Designing a Three-Helix Minibinder Against a DUF302 Domain-Containing Protein

The target is a DUF302 domain-containing protein from an unclassified member of the Candidatus Rokubacteria, and the sequence shown may be only one domain of it. The binder is a minibinder of 70 residues folded as three helices. All structures and effects given here come from computer prediction, not measurement, and real binding may differ.

Target sequence: MLFRSEESSRSLSVEEVYRTTVERIEEAAEEASAPDWDGYGGLPVTSPTIAQAFALVALLPSALPAPDVSAHPDGELAFEWDLGPRRLLTVSVNDAGRLSYAALMGHTRLYGSEHLLDALPEPITLALRKLFAAQA

Starting design: NEEEIEKFKEAIMQQLKKLAKLFKDKSKETVEIRIIIFLDKFGKKIKNNDEKDKFLEEILNFIDKQYKKN

In silico complex, binder last:
């Protein structure tokens, strides 16, 4: 049976988004697995940070596209949704489960940090809702 | 301790110059948001929010010059 490329490019299933996100976490963590991985003294992404990244993914709403994932010089993993000009959210997580986040919603800047528990912090949930609902 | 704040600003600017390679090929908005997070983590010495906003604008202008070319 031939595969229709146009239909396959419109959206990903929830499981495909999850698998893509997990893949991106593993790739970012592998790239930042050694000391000085960035050539400027970058700290490695450690197993606790990876575990916190997976805990964050488990709390994300199911309708989101897969985020970009990158390692940062402080050893955190960052998740980023880019929806166009000045419509952007990034959330980073450290080895202790502290989230650092920032969003651009037009000319409004939102940012903060909170501890990751059993639900997404409300500012992050609000940012996701505003960013993805603005498509209407 | 205005002198200590200026030393912090200089240190932050040097770190951002080192991080410029990690910003290569990223949109201006991606760079802006990562700098906001960076300042939230490392700019705690700047207690005044107006000073933080002014410094954020200085950084954004610096980055814009670095990526506005030819």
């Amino acid at each position: 049976m031939l595969f229709r490329s146009e239909e396959s490019s419109r959206s990903l299933s929830v499981e495909e988004v999850y698998r893509t996100t997990v893949e991106r976490i593993e790739e970012a963590a592998e790239e930042a697995s050694a000391p000085d991985w960035d050539g400027y003294g970058g700290l490695p992404v450690t197993s606790p940070t990876i575990a916190q990244a997976f805990a964050l993914v488990a709390l994300l709403p199911s309708a989101l596209p897969a985020p970009d994932v990158s390692a940062h010089p402080d050893g955190e993993l960052a998740f980023e949704w880019d929806l166009g000009p000045r419509r952007l959210l990034t959330v980073s997580v450290n080895d202790a489960g502290r989230l650092s986040y920032a969003a651009l919603m037009g000319h409004t800047r939102l940012y903060g940090s909170e501890h990751l528990l059993d639900a997404l912090p409300e500012p992050i949930t609000l940012a996701l809702r505003k960013l993805f609902a603005a498509q209407a | 301790n205005e002198e200590e704040i200026e030393k912090f600003k200089e240190a932050i600017m040097q770190q951002l110059k080192k991080l410029a390679k990690l910003f290569k090929d990223k949109s201006k908005e991606t760079v802006e948001i990562r700098i906001i997070i960076f300042l939230d983590k490392f700019g705690k010495k700047i207690k005044n929010n107006d000073e933080k906003d002014k410094f954020l604008e200085e950084i954004l202008n610096f980055i814009d010059k670095q990526y506005k070319k030819n």

The site considered here lies mostly on strands of the target. Its middle is largely nonpolar, with Leu88, Ala102 and Leu104 beside Thr90, and Tyr101 and Tyr111 add aromatic surface. Charge surrounds this patch: Glu80, Asp82 and the loop residue Asp74 are acidic, while Arg86, Arg98 and Arg109 are basic. His72, Ser100, Gly112 and Ser113 add smaller or polar features. A binder must therefore match both a greasy surface and charges of both signs. The model does not place the starting design on the target with any confidence, so its contacts cannot be listed. In what follows, each variant is compared with the parent, the best design so far.

The first variant carries K18F in helix 1 and D40L in helix 2 of the binder. Predicted binding is essentially unchanged, and the starting design remains the parent. Both replacements exchange a charged side chain for a nonpolar one. Neither the parent nor the variant has a dependable placement, so no contact can explain the result.

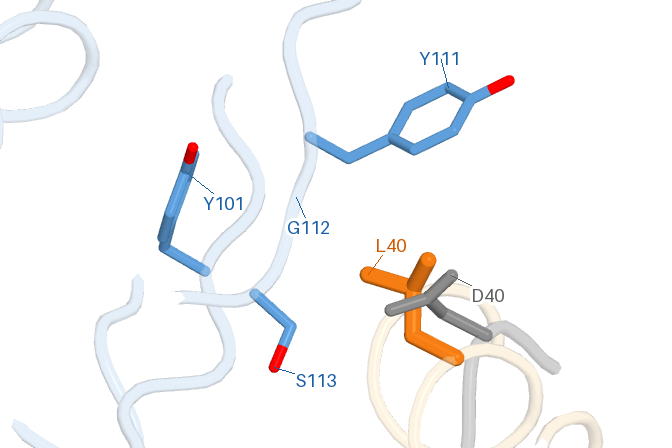
Close-up of the binder replacement D40L near target residues Tyr101, Tyr111, Gly112 and Ser113, with the old side chain gray, the new one orange and the target's residues blue. Dashes in these pictures mark polar contacts in a single prediction; only those that persist from model to model count as bonds in the text.

The second variant combines D40T in helix 2 with L60R in helix 3. Predicted binding is weaker, and the parent is kept. At position 40 a charged side chain becomes a small polar one, and at position 60 a nonpolar side chain becomes a positively charged one. The placement is still uncertain, so the loss cannot be assigned to either change.

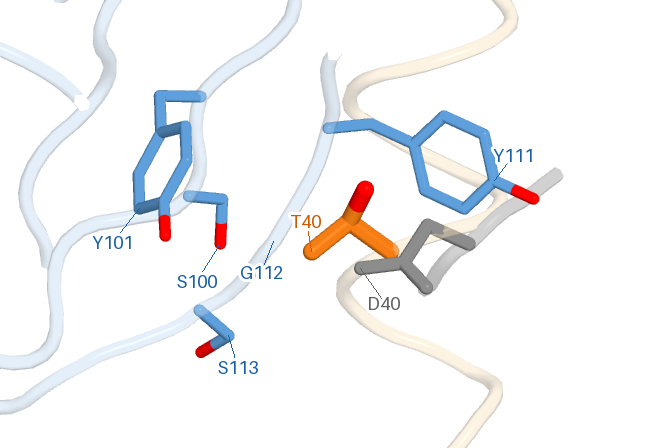
Close-up of the binder replacement D40T near target residues Ser100, Tyr101, Tyr111, Gly112 and Ser113.

Next come T30V and I36F, both in helix 2. Together they are predicted to be damaging, and the parent stands. The first removes a hydroxyl group, and the second puts an aromatic ring in place of a branched aliphatic chain. With no reliable pose before or after, the cause stays open.

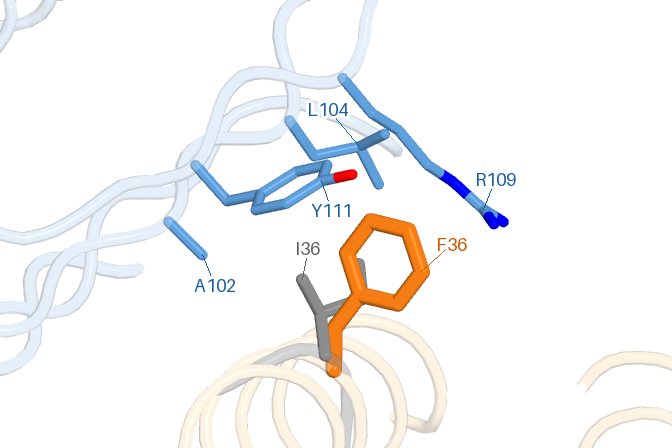
Close-up of the binder replacement I36F near target residues Ala102, Leu104, Arg109 and Tyr111.

The fourth variant holds E32S and I36V, again in helix 2. Predicted affinity decreases, so the parent does not change. Serine lacks the negative charge of glutamate, and valine is slightly smaller than isoleucine. Either change could matter, but the model shows no trustworthy contacts by which to judge.

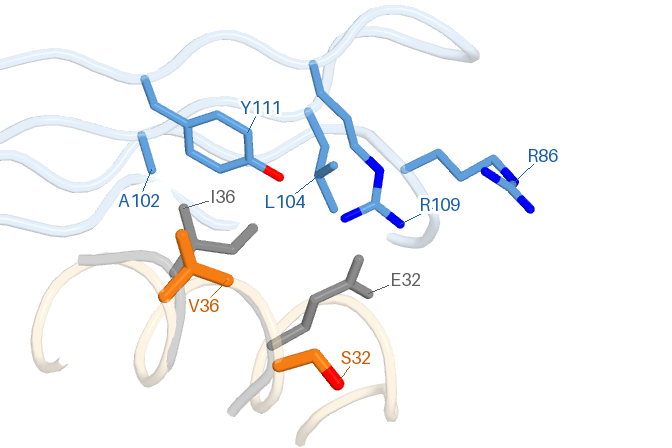
Close-up of the binder replacements E32S and I36V near target residues Arg86, Ala102, Leu104, Arg109 and Tyr111.

A broader variant follows, with L19S in helix 1, I36R and I37F in helix 2, and L56I in helix 3. It is predicted to destabilize the complex, and the parent is retained. The replacements range from mild (leucine to isoleucine) to drastic (isoleucine to arginine). Since they were made together and the pose is unsettled, none can be singled out.

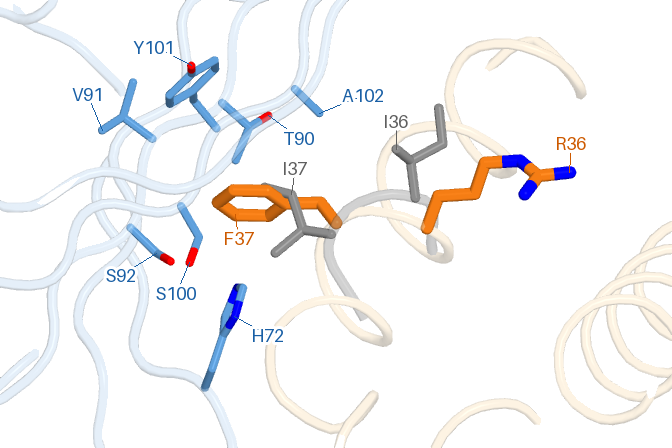
Close-up of the binder replacements I36R and I37F near target residues His72, Thr90, Val91, Ser92, Ser100, Tyr101 and Ala102.

The sixth variant makes two conservative replacements in helix 2, E29D and I36L. Predicted binding is improved, and this variant becomes the parent. It is also the first design here that the model places with confidence. The side chain of the binder's Asp29 hydrogen-bonds to the backbone of the target's Arg86, forms a salt bridge with that arginine, and lies against Arg86 and Leu104. The binder's Leu36 rests on the target's Ala102, Arg109 and Tyr111. An acid beside an arginine and a leucine on a partly nonpolar surface are both sensible matches, but the two replacements share the credit.

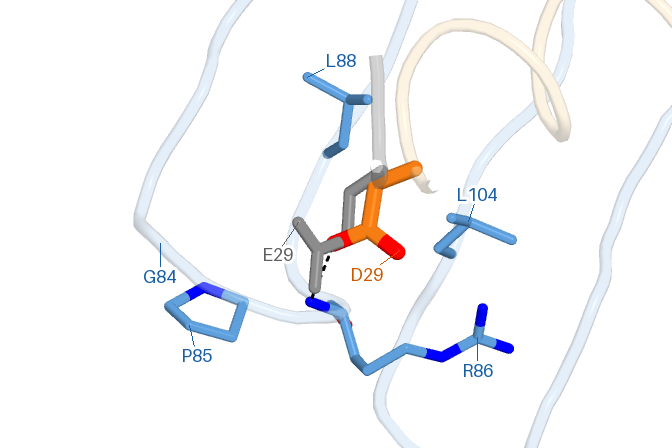
Close-up of the binder replacement E29D near target residues Gly84, Pro85, Arg86, Leu88 and Leu104.

The seventh variant changes four helix 2 positions: I33M, R34L, I37S and D40Y. Predicted binding is much weaker, and the parent is kept. In the parent, Ile33 covers the target's Leu88, Thr90, Ala102, Ala103 and Leu104, while Ile37 sits against Ser100, Tyr101 and Ala102. Arg34 lies on His72, and Asp40 contacts Tyr111 and Gly112 and hydrogen-bonds to Ser113. The variant has no confident placement, so none of these contacts can be relied on. One likely contribution is the small, polar serine at 37, which offers little to a mainly nonpolar surface, though the four effects cannot be separated.

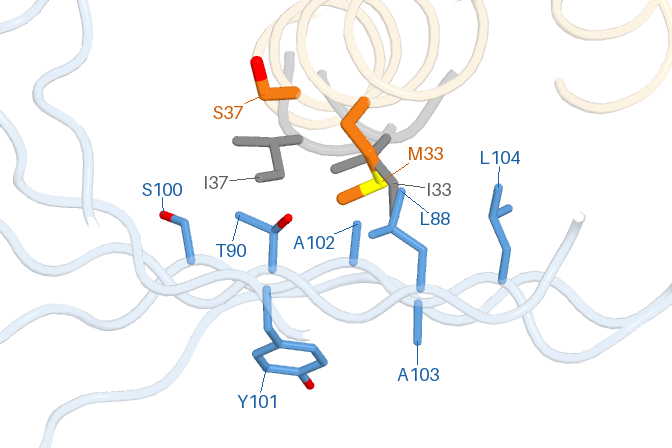
Close-up of the binder replacements I33M and I37S, laid onto the parent's pose, near target residues Leu88, Thr90, Ser100, Tyr101, Ala102, Ala103 and Leu104.

The eighth variant joins T30D in helix 2 to K52G, E57M and L60M in helix 3. Predicted affinity decreases, and the parent remains. Thr30 makes only slight contact with the target's Glu80 and Leu88, whereas Asp30 places a negative charge near Glu80 and Asp82. Repulsion between these acids probably contributes. The helix 3 changes are quieter: Lys52 loses a marginal contact with Tyr111, Glu57 loses one with Arg109, and position 60 keeps its light touch on Arg109.

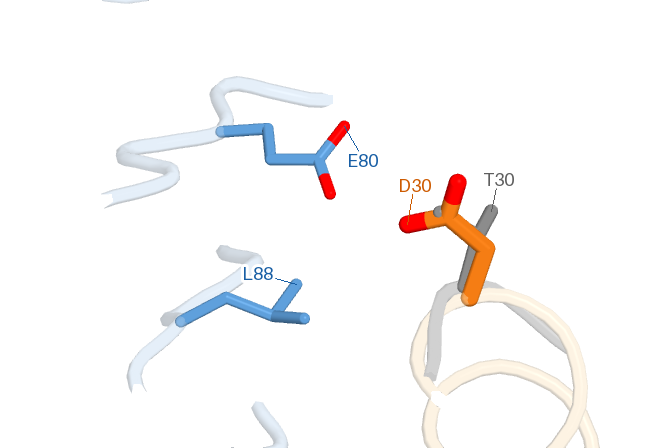
Close-up of the binder replacement T30D near target residues Glu80 and Leu88.

The ninth variant combines E32V in helix 2 with L56E, E57Q and L60V in helix 3. It is predicted to be severely damaging, and the parent is unchanged. The parent's Glu32 forms salt bridges with the target's Arg86 and Arg109 and also lies against Leu104. Leu56, Glu57 and Leu60 each make only minor contact with Arg109. The variant loses its confident pose. Valine cannot pair with two arginines, which may be the main cost, but the helix 3 replacements were not tested apart from it.

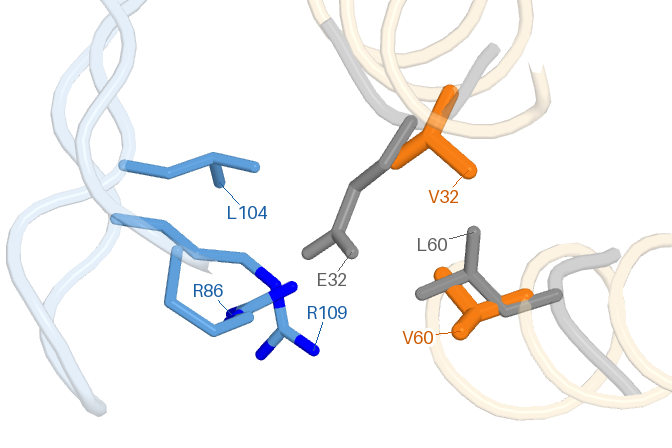
Close-up of the binder replacements E32V and L60V, laid onto the parent's pose, near target residues Arg86, Leu104 and Arg109.

The tenth variant contains L22R in helix 1, I33A and K41R in helix 2, and K52E in helix 3. The set is predicted to be tolerated, with no real change in binding, so the parent stays. Arg22 gains a side-chain hydrogen bond to the backbone of the target's Tyr40 and contacts Tyr40 and Pro73. Arg41 keeps the lysine's salt bridges to Asp74 and Glu76 and adds a hydrogen bond to Ser100, but it also brings its positive charge close to Arg98. Ala33 retains only light contact with Leu88, Thr90 and Ala102, and position 52 still grazes Tyr111. Gains and losses may simply offset one another.

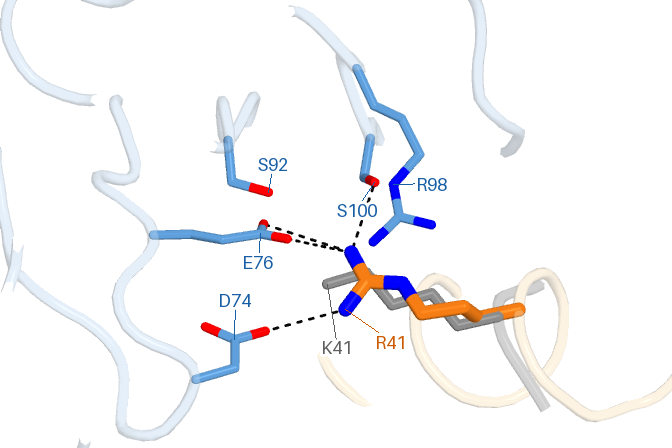
Close-up of the binder replacement K41R near target residues Asp74, Glu76, Ser92, Arg98 and Ser100.

I33A returns in the next variant, now with L22Q in helix 1 and R34Q and F38A in helix 2. Predicted binding is stronger, and this variant becomes the new parent. Alanine again gives up much of the isoleucine's contact with the nonpolar patch. Gln34 still lies on the target's His72, as Arg34 did, and now hydrogen-bonds to it. Elsewhere, the binder's Thr30 settles against Glu80 and Lys44 gains a hydrogen bond to Ser113. Positions 22 and 38 have no lasting contact before or after. The new polar contacts may outweigh the lost nonpolar ones, but no single replacement is isolated.

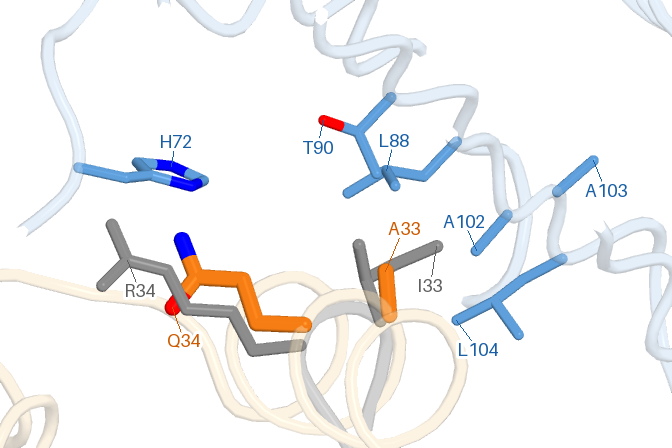
Close-up of the binder replacements I33A and R34Q near target residues His72, Leu88, Thr90, Ala102, Ala103 and Leu104.

The twelfth variant pairs E32A with A33L in helix 2. Predicted binding is greatly reduced, and the parent is kept. Glu32 again bridges the target's Arg86 and Arg109 in the parent, while Ala33 makes only light contact with Leu88, Thr90 and Ala102. The confident pose disappears in the variant. Loss of the acid's charge is a plausible cause, although the larger side chain at 33 may also contribute.

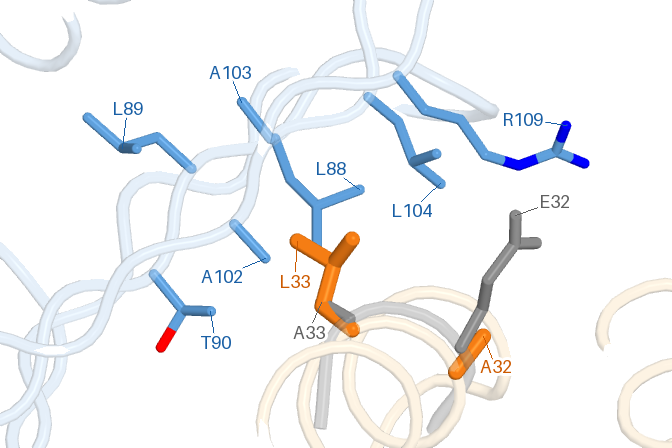
Close-up of the binder replacements E32A and A33L near target residues Leu88, Leu89, Thr90, Ala102, Ala103, Leu104 and Arg109.

The thirteenth variant carries T30K and L39F, both in helix 2. It is predicted to be advantageous and becomes the parent. Thr30 hydrogen-bonds to the target's Glu80, whereas Lys30 forms salt bridges with both Glu80 and Asp82. Opposite charges meeting here probably help. Phe39 touches Tyr111 more lightly than Leu39 did, while the binder's Leu60 now lies more firmly on Arg109. There are costs: Gln34 loses its contacts with His72, and Lys41 loses its salt bridge to Glu76. The contacts point to Lys30, but L39F was not tested separately.

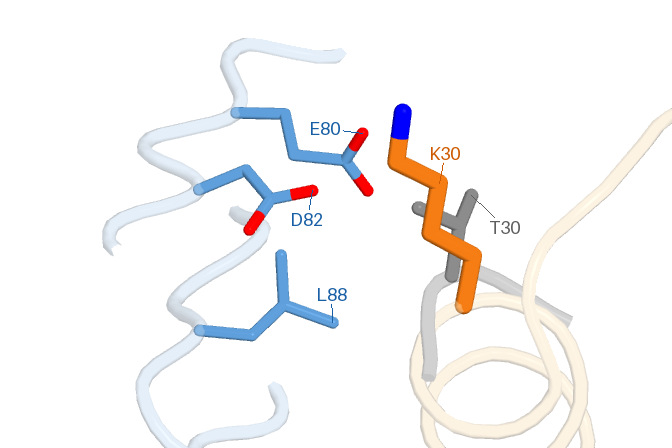
Close-up of the binder replacement T30K near target residues Glu80, Asp82 and Leu88.

The fourteenth variant introduces E32R, I37W and F39Y in helix 2 and L60Y in helix 3. It is predicted to strongly destabilize the complex, so the parent stands. In the parent, Glu32 pairs with Arg86 and Arg109, Ile37 covers Tyr101 and Ala102, Phe39 brushes Tyr111, and Leu60 rests on Arg109. None of this can be relied on in the variant, which has no confident placement. Arginine at 32 would set a positive charge against two others, a likely source of repulsion, but three further replacements accompany it.

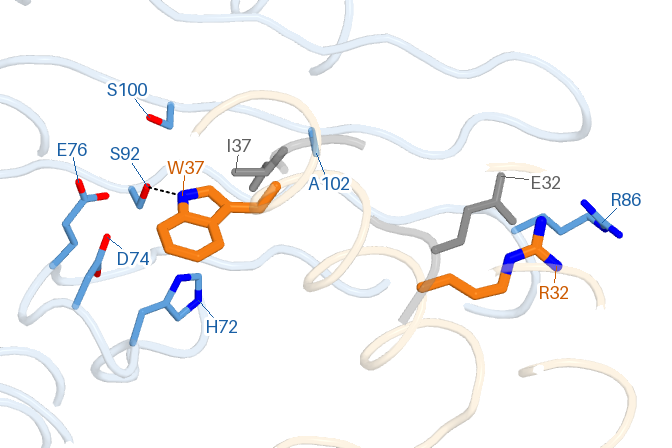
Close-up of the binder replacements E32R and I37W near target residues His72, Asp74, Glu76, Arg86, Ser92, Ser100 and Ala102.

The fifteenth variant has L16V and K17L in helix 1. Predicted binding is weaker, and the parent is retained. Neither position has a lasting contact with the target in either design. Lys41 regains a salt bridge to Glu76, and Lys44 no longer sits close to the like-charged Arg98, both of which look favorable. The contacts therefore do not explain the loss.

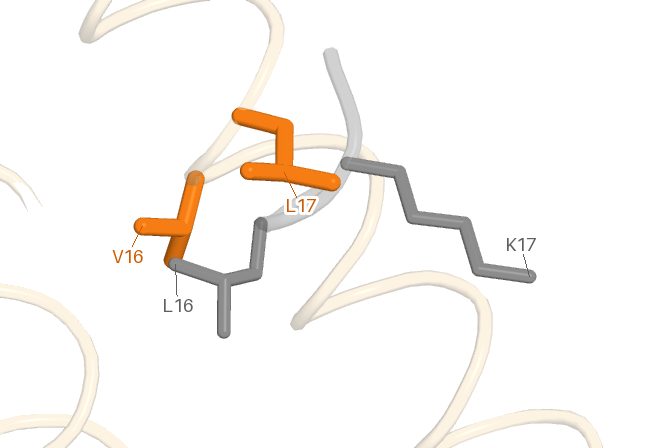
Close-up of the binder replacements L16V and K17L, with no target residue close enough to be drawn.

The sixteenth variant places D53P and D64F in helix 3. Predicted affinity decreases, and the parent does not change. Both positions lie away from the target. Some contacts even appear: Leu19 with Pro73, the side chain of Gln22 with the backbone of Ala71, and Lys41 with Glu76. Proline often disturbs a helix, which could weaken the binder's own fold, but D64F may be involved as well.

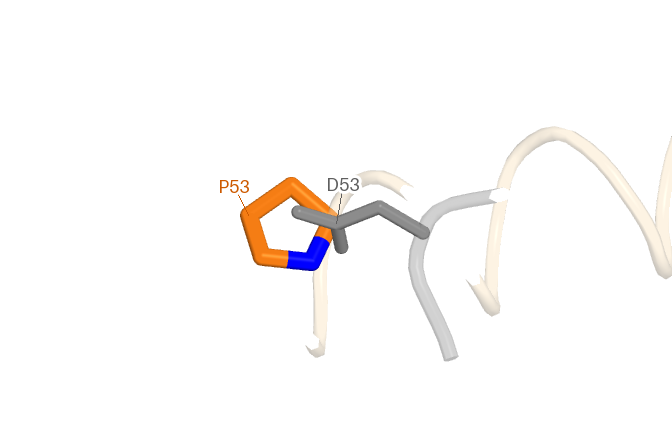
Close-up of the binder replacement D53P, with no target residue close enough to be drawn.

The seventeenth variant makes two mild nonpolar exchanges, I12M in helix 1 and I35V in helix 2. Predicted binding is essentially unchanged, and the parent is kept. Neither residue has a lasting contact with the target in either design, and nonpolar character is preserved at both, which is consistent with a neutral result.

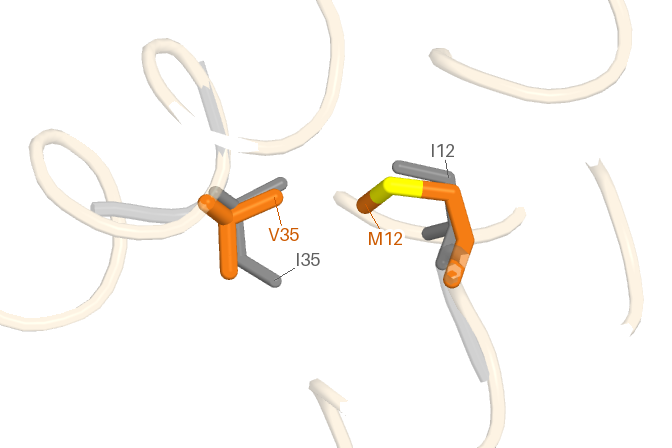
Close-up of the binder replacements I12M and I35V, with no target residue close enough to be drawn.

The eighteenth variant joins K41Y in helix 2 to D53P in helix 3. The pair is predicted to be damaging, and the parent stays. Lys41 only grazes the target's Asp74 in the parent, while Tyr41 lies against Arg98. Asp40 gains a side-chain hydrogen bond to the backbone of Ser113, but Lys30 no longer rests against Asp82. Position 53 has no lasting target contact. The interface offers no clear reason for the loss, and D53P may again act through the helix itself.

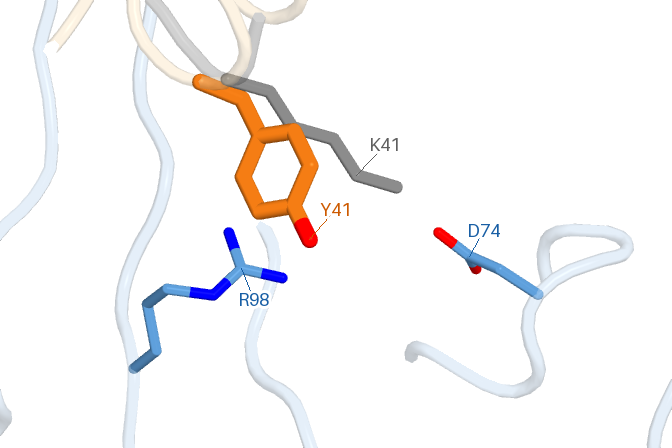
Close-up of the binder replacement K41Y near target residues Asp74 and Arg98.

The nineteenth variant combines D29P and A33L in helix 2. Predicted binding is much weaker, and the parent is not replaced. Asp29 gives up its salt bridge and hydrogen bond to Arg86, and Pro29 lies on Leu88 instead. Leu33 covers Leu88, Thr90, Ala102, Ala103 and Leu104, far more than Ala33 does, yet this added nonpolar contact does not rescue the design. Losing the charge pairing at Arg86 is a likely part of the cost.

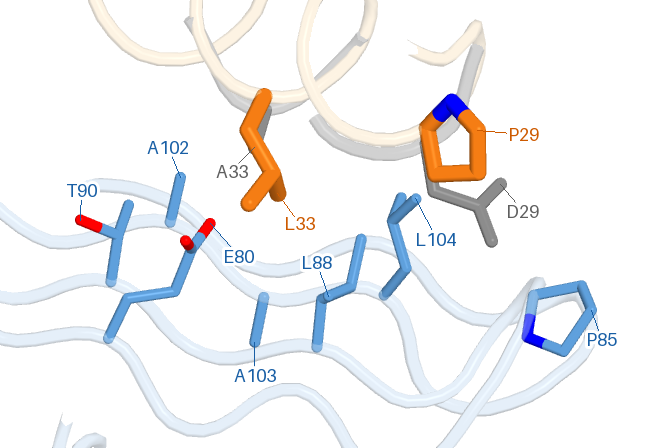
Close-up of the binder replacements D29P and A33L near target residues Glu80, Pro85, Leu88, Thr90, Ala102, Ala103 and Leu104.

The best design overall is therefore the thirteenth variant, the one that introduced T30K and L39F. Its predicted binding is far stronger than that of the starting design, and the model places it with confidence.

Final design: NEEEIEKFKEAIMQQLKKLAKQFKDKSKDKVEAQILIAFDKFGKKIKNNDEKDKFLEEILNFIDKQYKKN

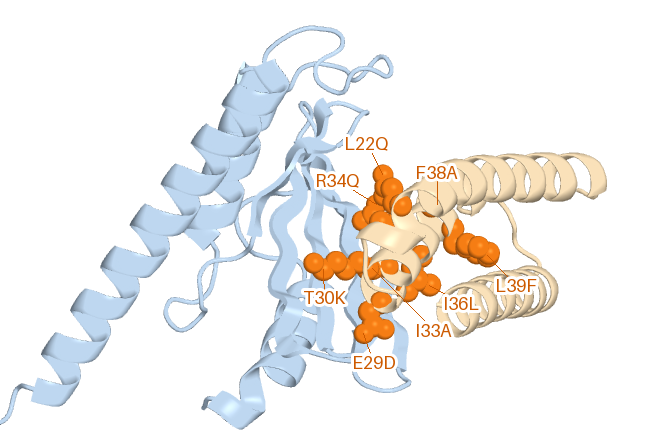
The whole final complex, with the target pale blue, the binder pale orange and the side chains that differ from the starting design shown as orange spheres.

Taken together, the predictions favor a binder whose second helix carries most of the interface and matches the target's charges around a nonpolar center. Positions 29 and 32 favor acids, facing Arg86 and, for Glu32, Arg109 as well. Every variant that removes the acid from either position is predicted to bind less well, though always with another replacement present. Position 30 favors a positive charge opposite Glu80 and Asp82, and an acid there is best avoided.

Between these charges, Leu36 and Ile37 supply nonpolar contact to Ala102 and its neighbors, and Leu60 in helix 3 adds contact with Arg109. Other side chains tried at these three positions appear only in weaker variants, but never alone. At position 33 more bulk is not clearly better: alanine occurs in a neutral variant and an improved one, while leucine occurs in two much weaker ones, each of which also loses an acid.

Asp40 and Lys44 both reach Ser113. The case for Asp40 is modest, since D40L came in a neutral variant, and Lys44 was never replaced and sits near the like-charged Arg98. Away from the interface, the predictions favor leaving the helices undisturbed. Proline at position 53 occurs in two weaker variants, and L16V with K17L weakens predicted binding without any contact to explain it.